A tyrosine beside a methionine marks this site on the sulfurtransferase complex subunit TusC from Pontibacterium, where largely hydrophobic helices are bordered by acidic residues. The binder is an antibody Fv.

Target: MPDKKKVLIINRRAPYGRSNARDSLDVALTCGVFEMPISILFADDGVFQLIGNHQAGDIGQKNLSANLAALPMYDIDQLFVCTESLNTHGLTFDSLEHSATQLDQTAIQQLIQDHDVVLTF

Starting design: VH: EVQLVESGGGLVKPGGSLRLSCAASGFDISLFIIHWVRQAPGKGLEWVSSIFEILDRIYYADSVKGRFTISRDNSGNSLFLQMNSLRVEDTAVYYCARLHVRRRSGDDGTYLVNWGQGTLVTVSS VL: QSVLTQTPSASGTPGQRVTISCSGSRSIIGDNYMYWFQQFPGAAPQLLIYRDNNRLSGVPARFSGSKSDTSASLAISGLRSEDEAHYYCAARVGSGLSEVFGGGTKVTVL

Predicted starting complex, target first:
Amino acid sequence: MPDKKKVLIINRRAPYGRSNARDSLDVALTCGVFEMPISILFADDGVFQLIGNHQAGDIGQKNLSANLAALPMYDIDQLFVCTESLNTHGLTFDSLEHSATQLDQTAIQQLIQDHDVVLTF
Amino acid sequence: EVQLVESGGGLVKPGGSLRLSCAASGFDISLFIIHWVRQAPGKGLEWVSSIFEILDRIYYADSVKGRFTISRDNSGNSLFLQMNSLRVEDTAVYYCARLHVRRRSGDDGTYLVNWGQGTLVTVSS
Amino acid sequence: QSVLTQTPSASGTPGQRVTISCSGSRSIIGDNYMYWFQQFPGAAPQLLIYRDNNRLSGVPARFSGSKSDTSASLAISGLRSEDEAHYYCAARVGSGLSEVFGGGTKVTVL
């Protein structure tokens, strides 16, 4: 346990472009399967991954949201969202469909320093 | 109650085929990695195959690649293991299993480890 | 053969301590969580120890797990006749979703 590397994933891309959000989810769930300690930060356009898909209806869009909801089952429950990114996009924390902890820039710097491996998507 | 039930085992000649089923109740099989693990008579456990539907990932042991195929029952909460070109060394009890163990996330001791009862496959001339 | 090597058997009298070893590479044992399964004759395996040294709820305290970079151990202190079973170490390995099992150790209570 002390010997397992701590992984931070930083999601910077919107969910409905190319493969970035799916690639990030693949890495996250794979880390969870191997029981690696993992945290996920949503920043920049990545904050849109936390918006619910109530009315969008596409199978691909719904699959991402459903798969994010499965993360706690894989012990991936340390989710963070950049407050400044929410503000930039005019989103409120209460509009998010998934549980996350808001972080300012200072807390994000500390989060990055607390992890052994940082992967950006 | 959480349960996995294997079926479809039997006696088959070398070179033959057999289809095994793994039916899950009490949980959605598509949310978890499901494993096929076999045990030859008097021998240890051997991993055969795994499916993780969320990631569209299926993996096979080298000893069964190209001969065994997992598929989903589109209408049910079940998996199939199609076994072709069977060999004597494939003789075993076949288990399907969920081997999912959670770290405590505010709720201690959540264990999602379930084995079926096993189904015997005998490959003999 | 198996990337996890267990001695085939171990024995003790009631009350004794029996230790079961599981050897492998650092990339298998040191880098991954180890699991231990107990299997009684005619039954499916049952999880006993998870994440190296955590007992499943209901597992007696006389069972304990430990590991180093290349070895994992299961100890049974105060051996009882109901502990007679096969014990398997296991890990999840590789880029895939494969499980690796040790060859198993039959514990006999004399």

All structures and binding effects here are predictions, and experiments might disagree. Numbering is sequential along each chain. Binder residues are labelled heavy-chain or light-chain, and unlabelled residues belong to the target. Each mutant is made from the reference, the best design so far.

Problem: Heavy-chain F52, in CDR-H2, rests against target L29, V33 and Y74. Light-chain Y35, in CDR-L1, hydrogen-bonds to E35. Would you expect heavy-chain F52L with light-chain Y35F to destabilise the complex?

Solution: Yes, it is likely destabilised, and the reference stays. Leucine only grazes V33 and Y74, while phenylalanine lacks the hydroxyl that reaches E35. Either loss could be responsible.

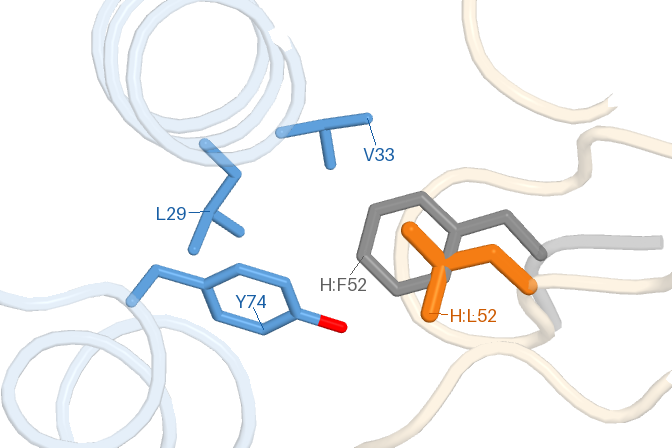
Heavy-chain F52L with L29, V33 and Y74, showing the old side chain in gray, the new in orange and target residues in blue. Throughout, dashed lines are the polar contacts of just the one model drawn; only those that persist from model to model count as bonds in the text.

Problem: Heavy-chain F32 (CDR-H1) touches M73, heavy-chain F52 covers L29, V33 and Y74, and heavy-chain G109 (CDR-H3) has no lasting contact. Light-chain Y33 (CDR-L1) meets M1, K4 and E35. Label heavy-chain F32I, F52W and G109A with light-chain Y33I as a binding gain, loss or neutral.

Solution: A predicted gain, and the new reference. Heavy-chain I32 reaches both M73 and Y74, tryptophan keeps its predecessor's partners, alanine stays clear, and light-chain I33 retains only E35. The larger ring may cover the hydrophobic patch better, but no mutation can be credited alone.

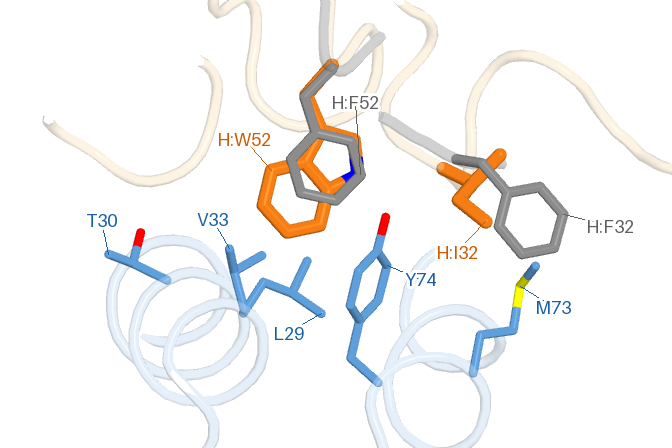
Heavy-chain F52W and F32I with L29, V33, M73 and Y74.

Problem: Heavy-chain R102, in CDR-H3, touches M73, hydrogen-bonds to the P72 backbone and forms a salt bridge with D75. Does heavy-chain R102L bind less or more avidly than the reference?

Solution: Far less avidly, by prediction. Leucine lies against M73, Y74 and D75 but cannot make those polar bonds, and heavy-chain H100 loses its hydrogen bond to M73. This acidic edge probably prefers a polar partner.

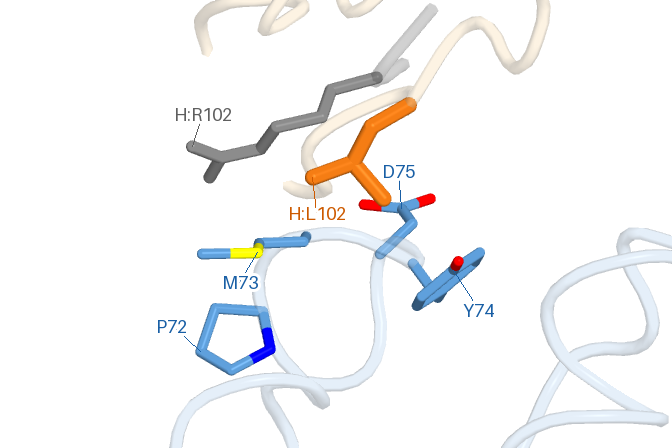
Heavy-chain R102L with P72, M73, Y74 and D75.

Problem: Heavy-chain L55 (CDR-H2) touches D26 and L29, and its backbone hydrogen-bonds to R22. Light-chain V93 (CDR-L3) has no steady partner. Would you expect heavy-chain L55R with light-chain V93M to destabilise the complex?

Solution: Yes, it is likely destabilised. Methionine finds no partner either. The arginine bonds to D26 and T30, but heavy-chain R57 loses its own D26 salt bridge, suggesting competition for one carboxylate.

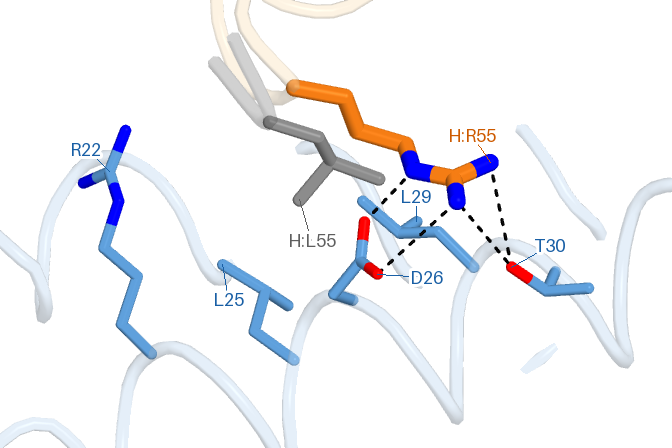
Heavy-chain L55R with R22, D26, L29 and T30.

Problem: Heavy-chain I33 (CDR-H1) hydrogen-bonds through its backbone to Y74, while light-chain Y50, in the framework, makes no lasting contact. Is heavy-chain I33D with light-chain Y50R a gain, loss or neutral?

Solution: A predicted gain, and both mutations are carried forward. Aspartate keeps the backbone bond and adds a hydrogen bond to Y74, while arginine forms a salt bridge with E35. Either polar pairing might explain the improvement.

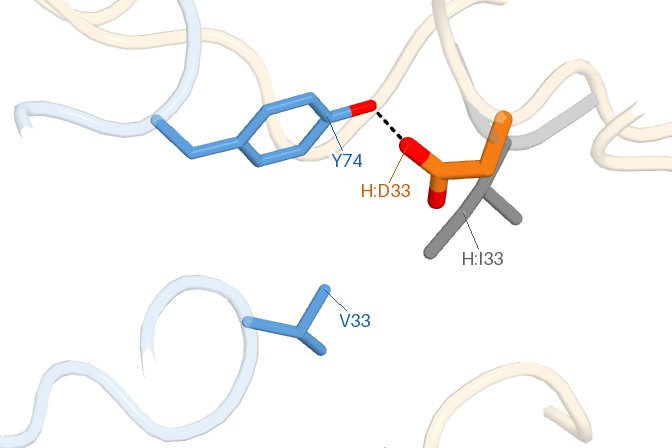
Heavy-chain I33D with V33 and Y74.

Problem: Heavy-chain F27, in CDR-H1, just brushes M73. Does heavy-chain F27V bind less or more avidly?

Solution: Far less avidly in the prediction, which finds no reliable binding position. Such a faint original contact does not explain this.

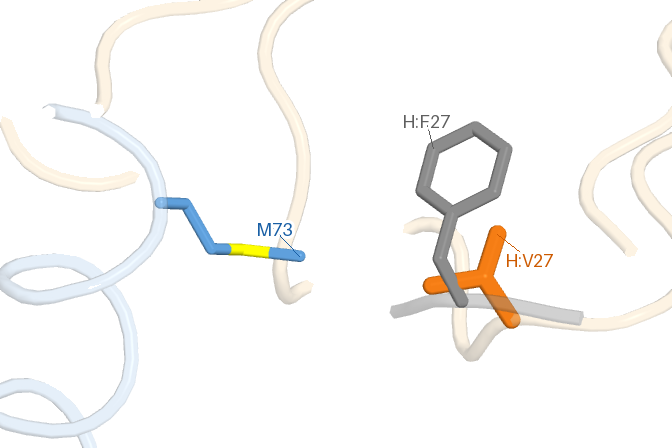
Heavy-chain F27V overlaid on the reference pose, with M73.

Problem: Heavy-chain R102 now forms a salt bridge with E35, touches D75 and hydrogen-bonds to the backbones of G32, M73 and Y74. Would you expect heavy-chain R102N to destabilise the complex?

Solution: No, stability likely stays about the same, and the reference is kept. Asparagine makes a backbone-to-backbone hydrogen bond with D75. Given the earlier leucine result, polarity may matter more than charge here, although the references differ.

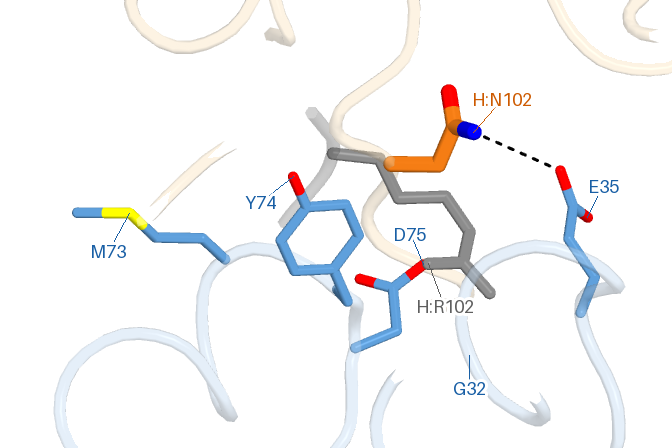
Heavy-chain R102N with G32, E35, M73, Y74 and D75.

Problem: Heavy-chain I54 (CDR-H2) leans on N67, and heavy-chain Y111 (CDR-H3) grazes E35. Label heavy-chain I54F and Y111R together as gain, loss or neutral.

Solution: A large predicted loss. Phenylalanine reaches R22, L25, L29 and N67, but arginine has no steady partner, and heavy-chain L31 and V101 both leave M73. The bulky ring may shift the loops, though its effect is not isolated.

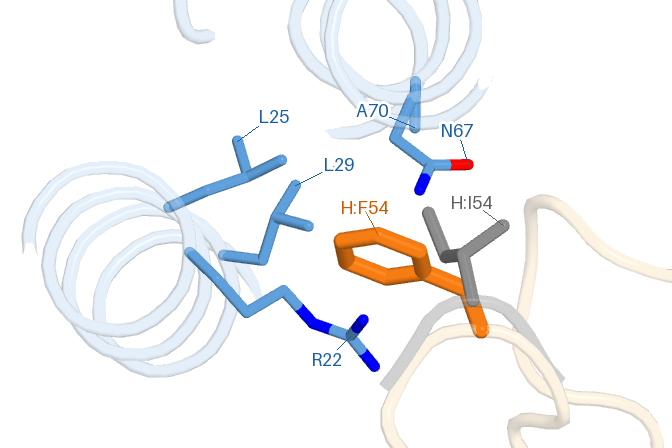
Heavy-chain I54F with R22, L25, L29 and N67.

Problem: Heavy-chain W52 covers L29, V33 and Y74, and light-chain R50 pairs with E35. Does heavy-chain W52F with light-chain R50N bind less or more avidly?

Solution: Far less avidly, as modelled, with no dependable placement on the target. The smaller ring, the missing charge or both could be the cause.

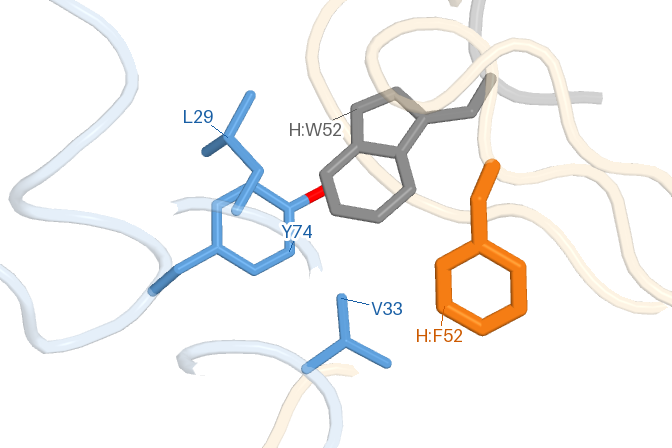
Heavy-chain W52F with L29, V33 and Y74.

Problem: Heavy-chain H100, in CDR-H3, now only skims Y74. Would you expect heavy-chain H100P to destabilise the complex?

Solution: No, it is likely stabilised, and this mutant becomes the reference. Proline makes no lasting contact itself, while heavy-chain L55 gains L25 and some packing elsewhere is lost. Proline restricts the backbone, so it may favor a useful loop shape.

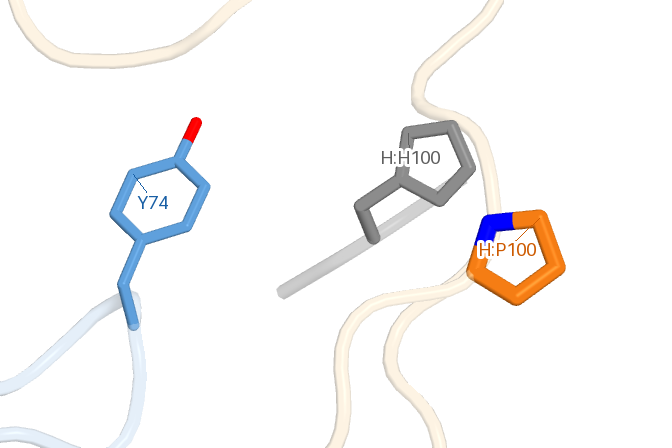
Heavy-chain H100P with Y74.

Problem: Heavy-chain L31 (CDR-H1) sits against A69, A70 and M73. In CDR-L3, light-chain R92 touches V33, light-chain G94 brushes F34, and light-chain G96 brushes both. Is heavy-chain L31G with light-chain R92N, G94L and G96P a gain, loss or neutral?

Solution: A large predicted loss, leaving the arrangement uncertain. Removing leucine sacrifices hydrophobic surface, and replacing the glycines may strain their loop, but these effects cannot be separated.

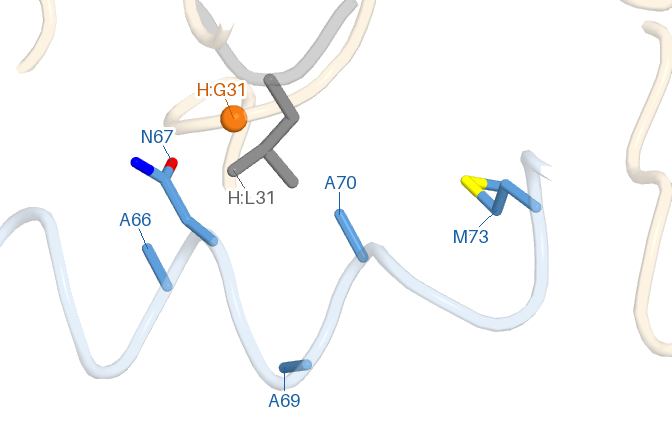
Heavy-chain L31G with A69, A70 and M73.

Problem: Heavy-chain I32 contacts M73 and Y74, and light-chain I33 contacts F34 and E35. In CDR-H3, heavy-chain R104 touches D75 and hydrogen-bonds to it through its backbone, while heavy-chain L112 stays clear. Does combining heavy-chain I32F, R104S and L112F with light-chain I33Y give less or more avid binding?

Solution: Far less avid binding is predicted, without a trustworthy structure. The restored aromatic rings may no longer fit, though the CDR-H3 mutations could equally be responsible.

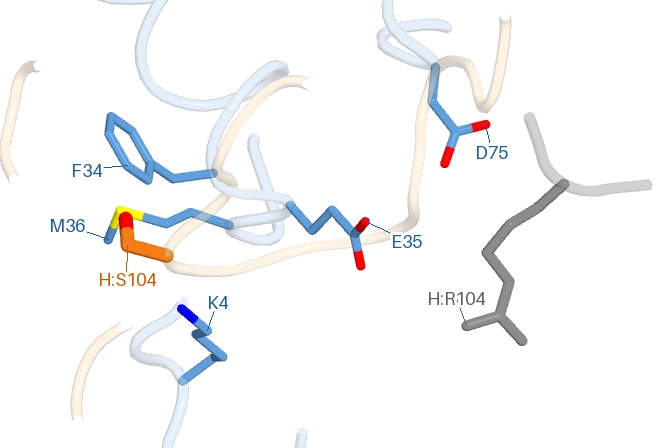
Heavy-chain R104S overlaid on the reference pose, with F34, E35 and D75.

Problem: Heavy-chain I32 meets M73 and Y74, and heavy-chain L55 lies along L25, D26 and L29. Light-chain R50 now lacks a steady partner, and light-chain G96 grazes V33 and F34. Would you expect heavy-chain I32M and L55Y with light-chain R50Y and G96Y to destabilise the complex?

Solution: Yes, it is likely greatly destabilised, and no clear binding position emerges. The added tyrosines may crowd the interface, but no single cause can be identified.

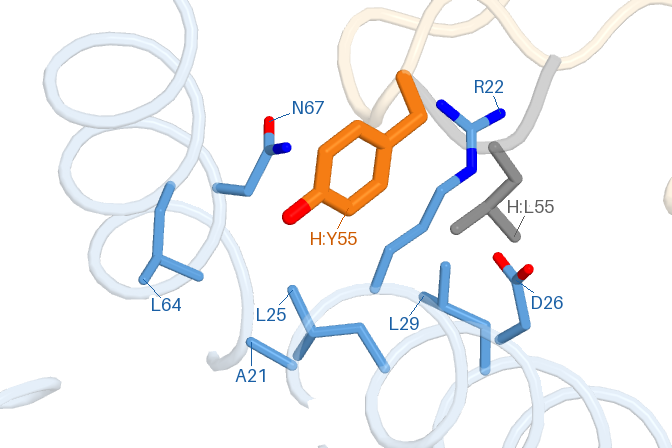
Heavy-chain L55Y with R22, L25, D26 and L29.

Problem: Heavy-chain R102 forms salt bridges with E35 and D75, while heavy-chain R103 brushes P72 and D75. Label heavy-chain R102S and R103S together as gain, loss or neutral.

Solution: A predicted loss. Heavy-chain S102 touches E35 and heavy-chain S103 grazes D75, while light-chain R51 picks up an E35 salt bridge. Since heavy-chain R102N is tolerated earlier, serine may be too short, or removing both charges too costly.

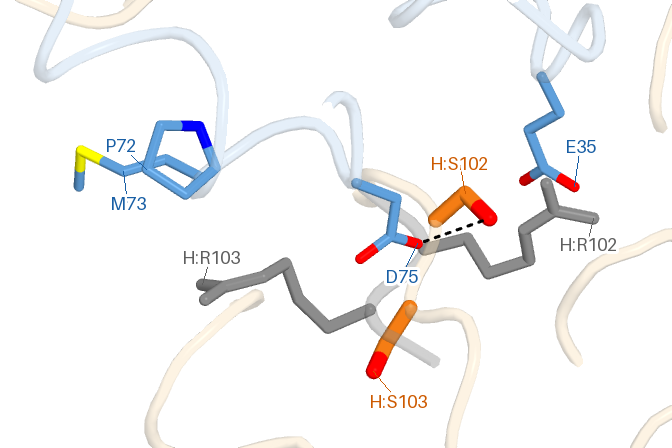
Heavy-chain R102S and R103S with E35, P72 and D75.

Problem: Heavy-chain F27 has no lasting target contact in the current reference. Does heavy-chain F27V bind less or more avidly here?

Solution: About equally avidly, by prediction, so the reference stays. Valine just reaches M73. Only heavy-chain H100P separates this reference from the one where the same mutation fares badly, suggesting that tolerance depends on the surrounding sequence.

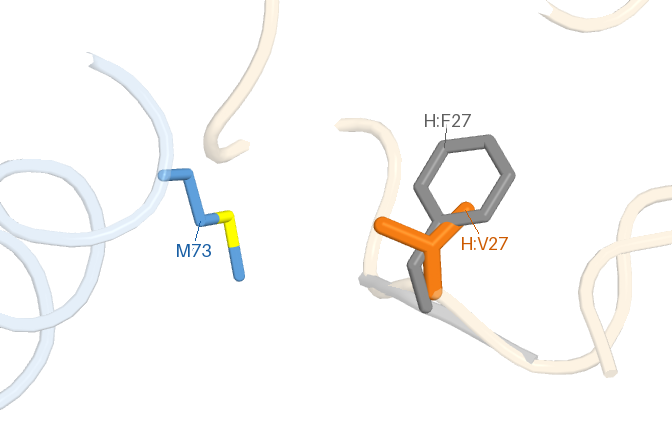
Heavy-chain F27V with M73.

Problem: Light-chain R51, in CDR-L2, currently has no steady partner. Would you expect light-chain R51Y to destabilise the complex?

Solution: No, stability likely stays about the same, and the mutation is not kept. Tyrosine only skims E35, so the position now seems peripheral.

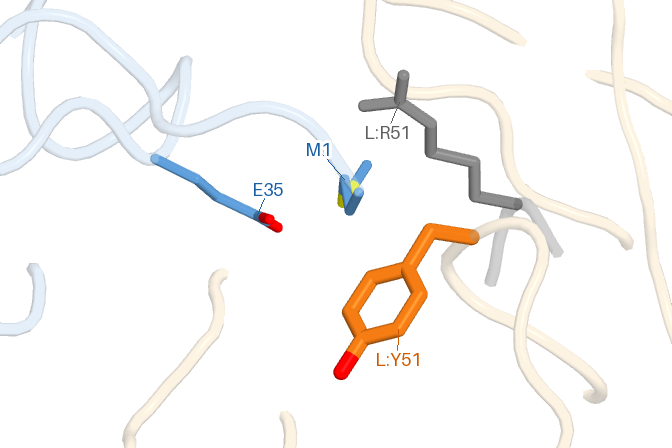
Light-chain R51Y with M1 and E35.

Problem: Heavy-chain R57, in CDR-H2, forms a salt bridge with D26 and a hydrogen bond with T30. Is heavy-chain R57L a gain, loss or neutral?

Solution: A large predicted loss. The antibody settles differently, with leucine against K5. Leucine can make neither polar bond, which suggests that arginine helps fix the binding orientation.

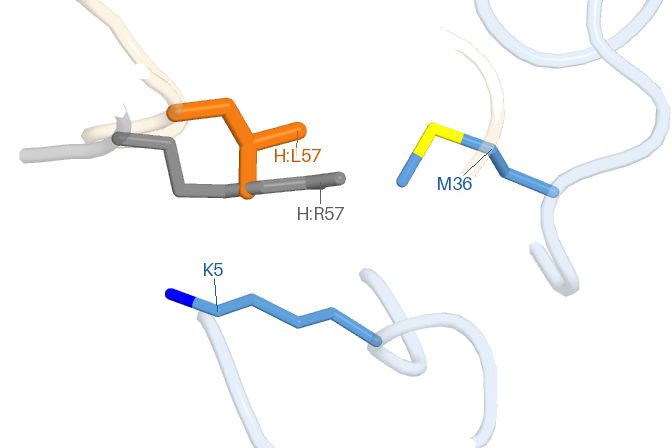
Heavy-chain R57L with K5 and M36, the old binder overlaid on the new pose.

The best design carries heavy-chain F32I, I33D, F52W, H100P and G109A with light-chain Y33I and Y50R. It is predicted to bind far better than the start, with a confidently modelled interface.

Final design: VH: EVQLVESGGGLVKPGGSLRLSCAASGFDISLIDIHWVRQAPGKGLEWVSSIWEILDRIYYADSVKGRFTISRDNSGNSLFLQMNSLRVEDTAVYYCARLPVRRRSGDDATYLVNWGQGTLVTVSS VL: QSVLTQTPSASGTPGQRVTISCSGSRSIIGDNIMYWFQQFPGAAPQLLIRRDNNRLSGVPARFSGSKSDTSASLAISGLRSEDEAHYYCAARVGSGLSEVFGGGTKVTVL

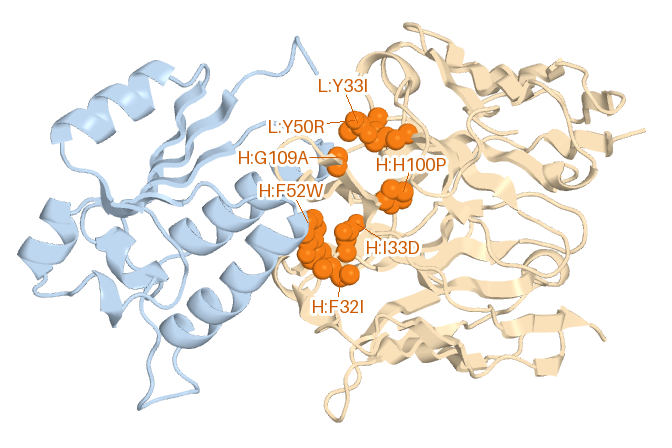
The final complex, with the target pale blue, the binder pale orange and side chains that differ from the start as orange spheres.

The predictions favor a hydrophobic centre with polar partners around it. A large aromatic, heavy-chain W52, covers L29, V33 and Y74, and heavy-chain D33 hydrogen-bonds to Y74. Aliphatic side chains fill the surroundings: heavy-chain L31 and I32 at M73, heavy-chain I54 at N67, heavy-chain L55 at L25 and L29, and light-chain I33 at F34. These preferences come from combined mutations and remain tentative.

Single mutations give firmer support to heavy-chain R57 opposite D26, a polar residue such as heavy-chain R102 near E35 and D75, and heavy-chain P100 within CDR-H3. The predictions discourage swapping those arginines for leucine and, less certainly, shrinking the central ring, enlarging its aliphatic neighbours or adding a rival charge beside D26.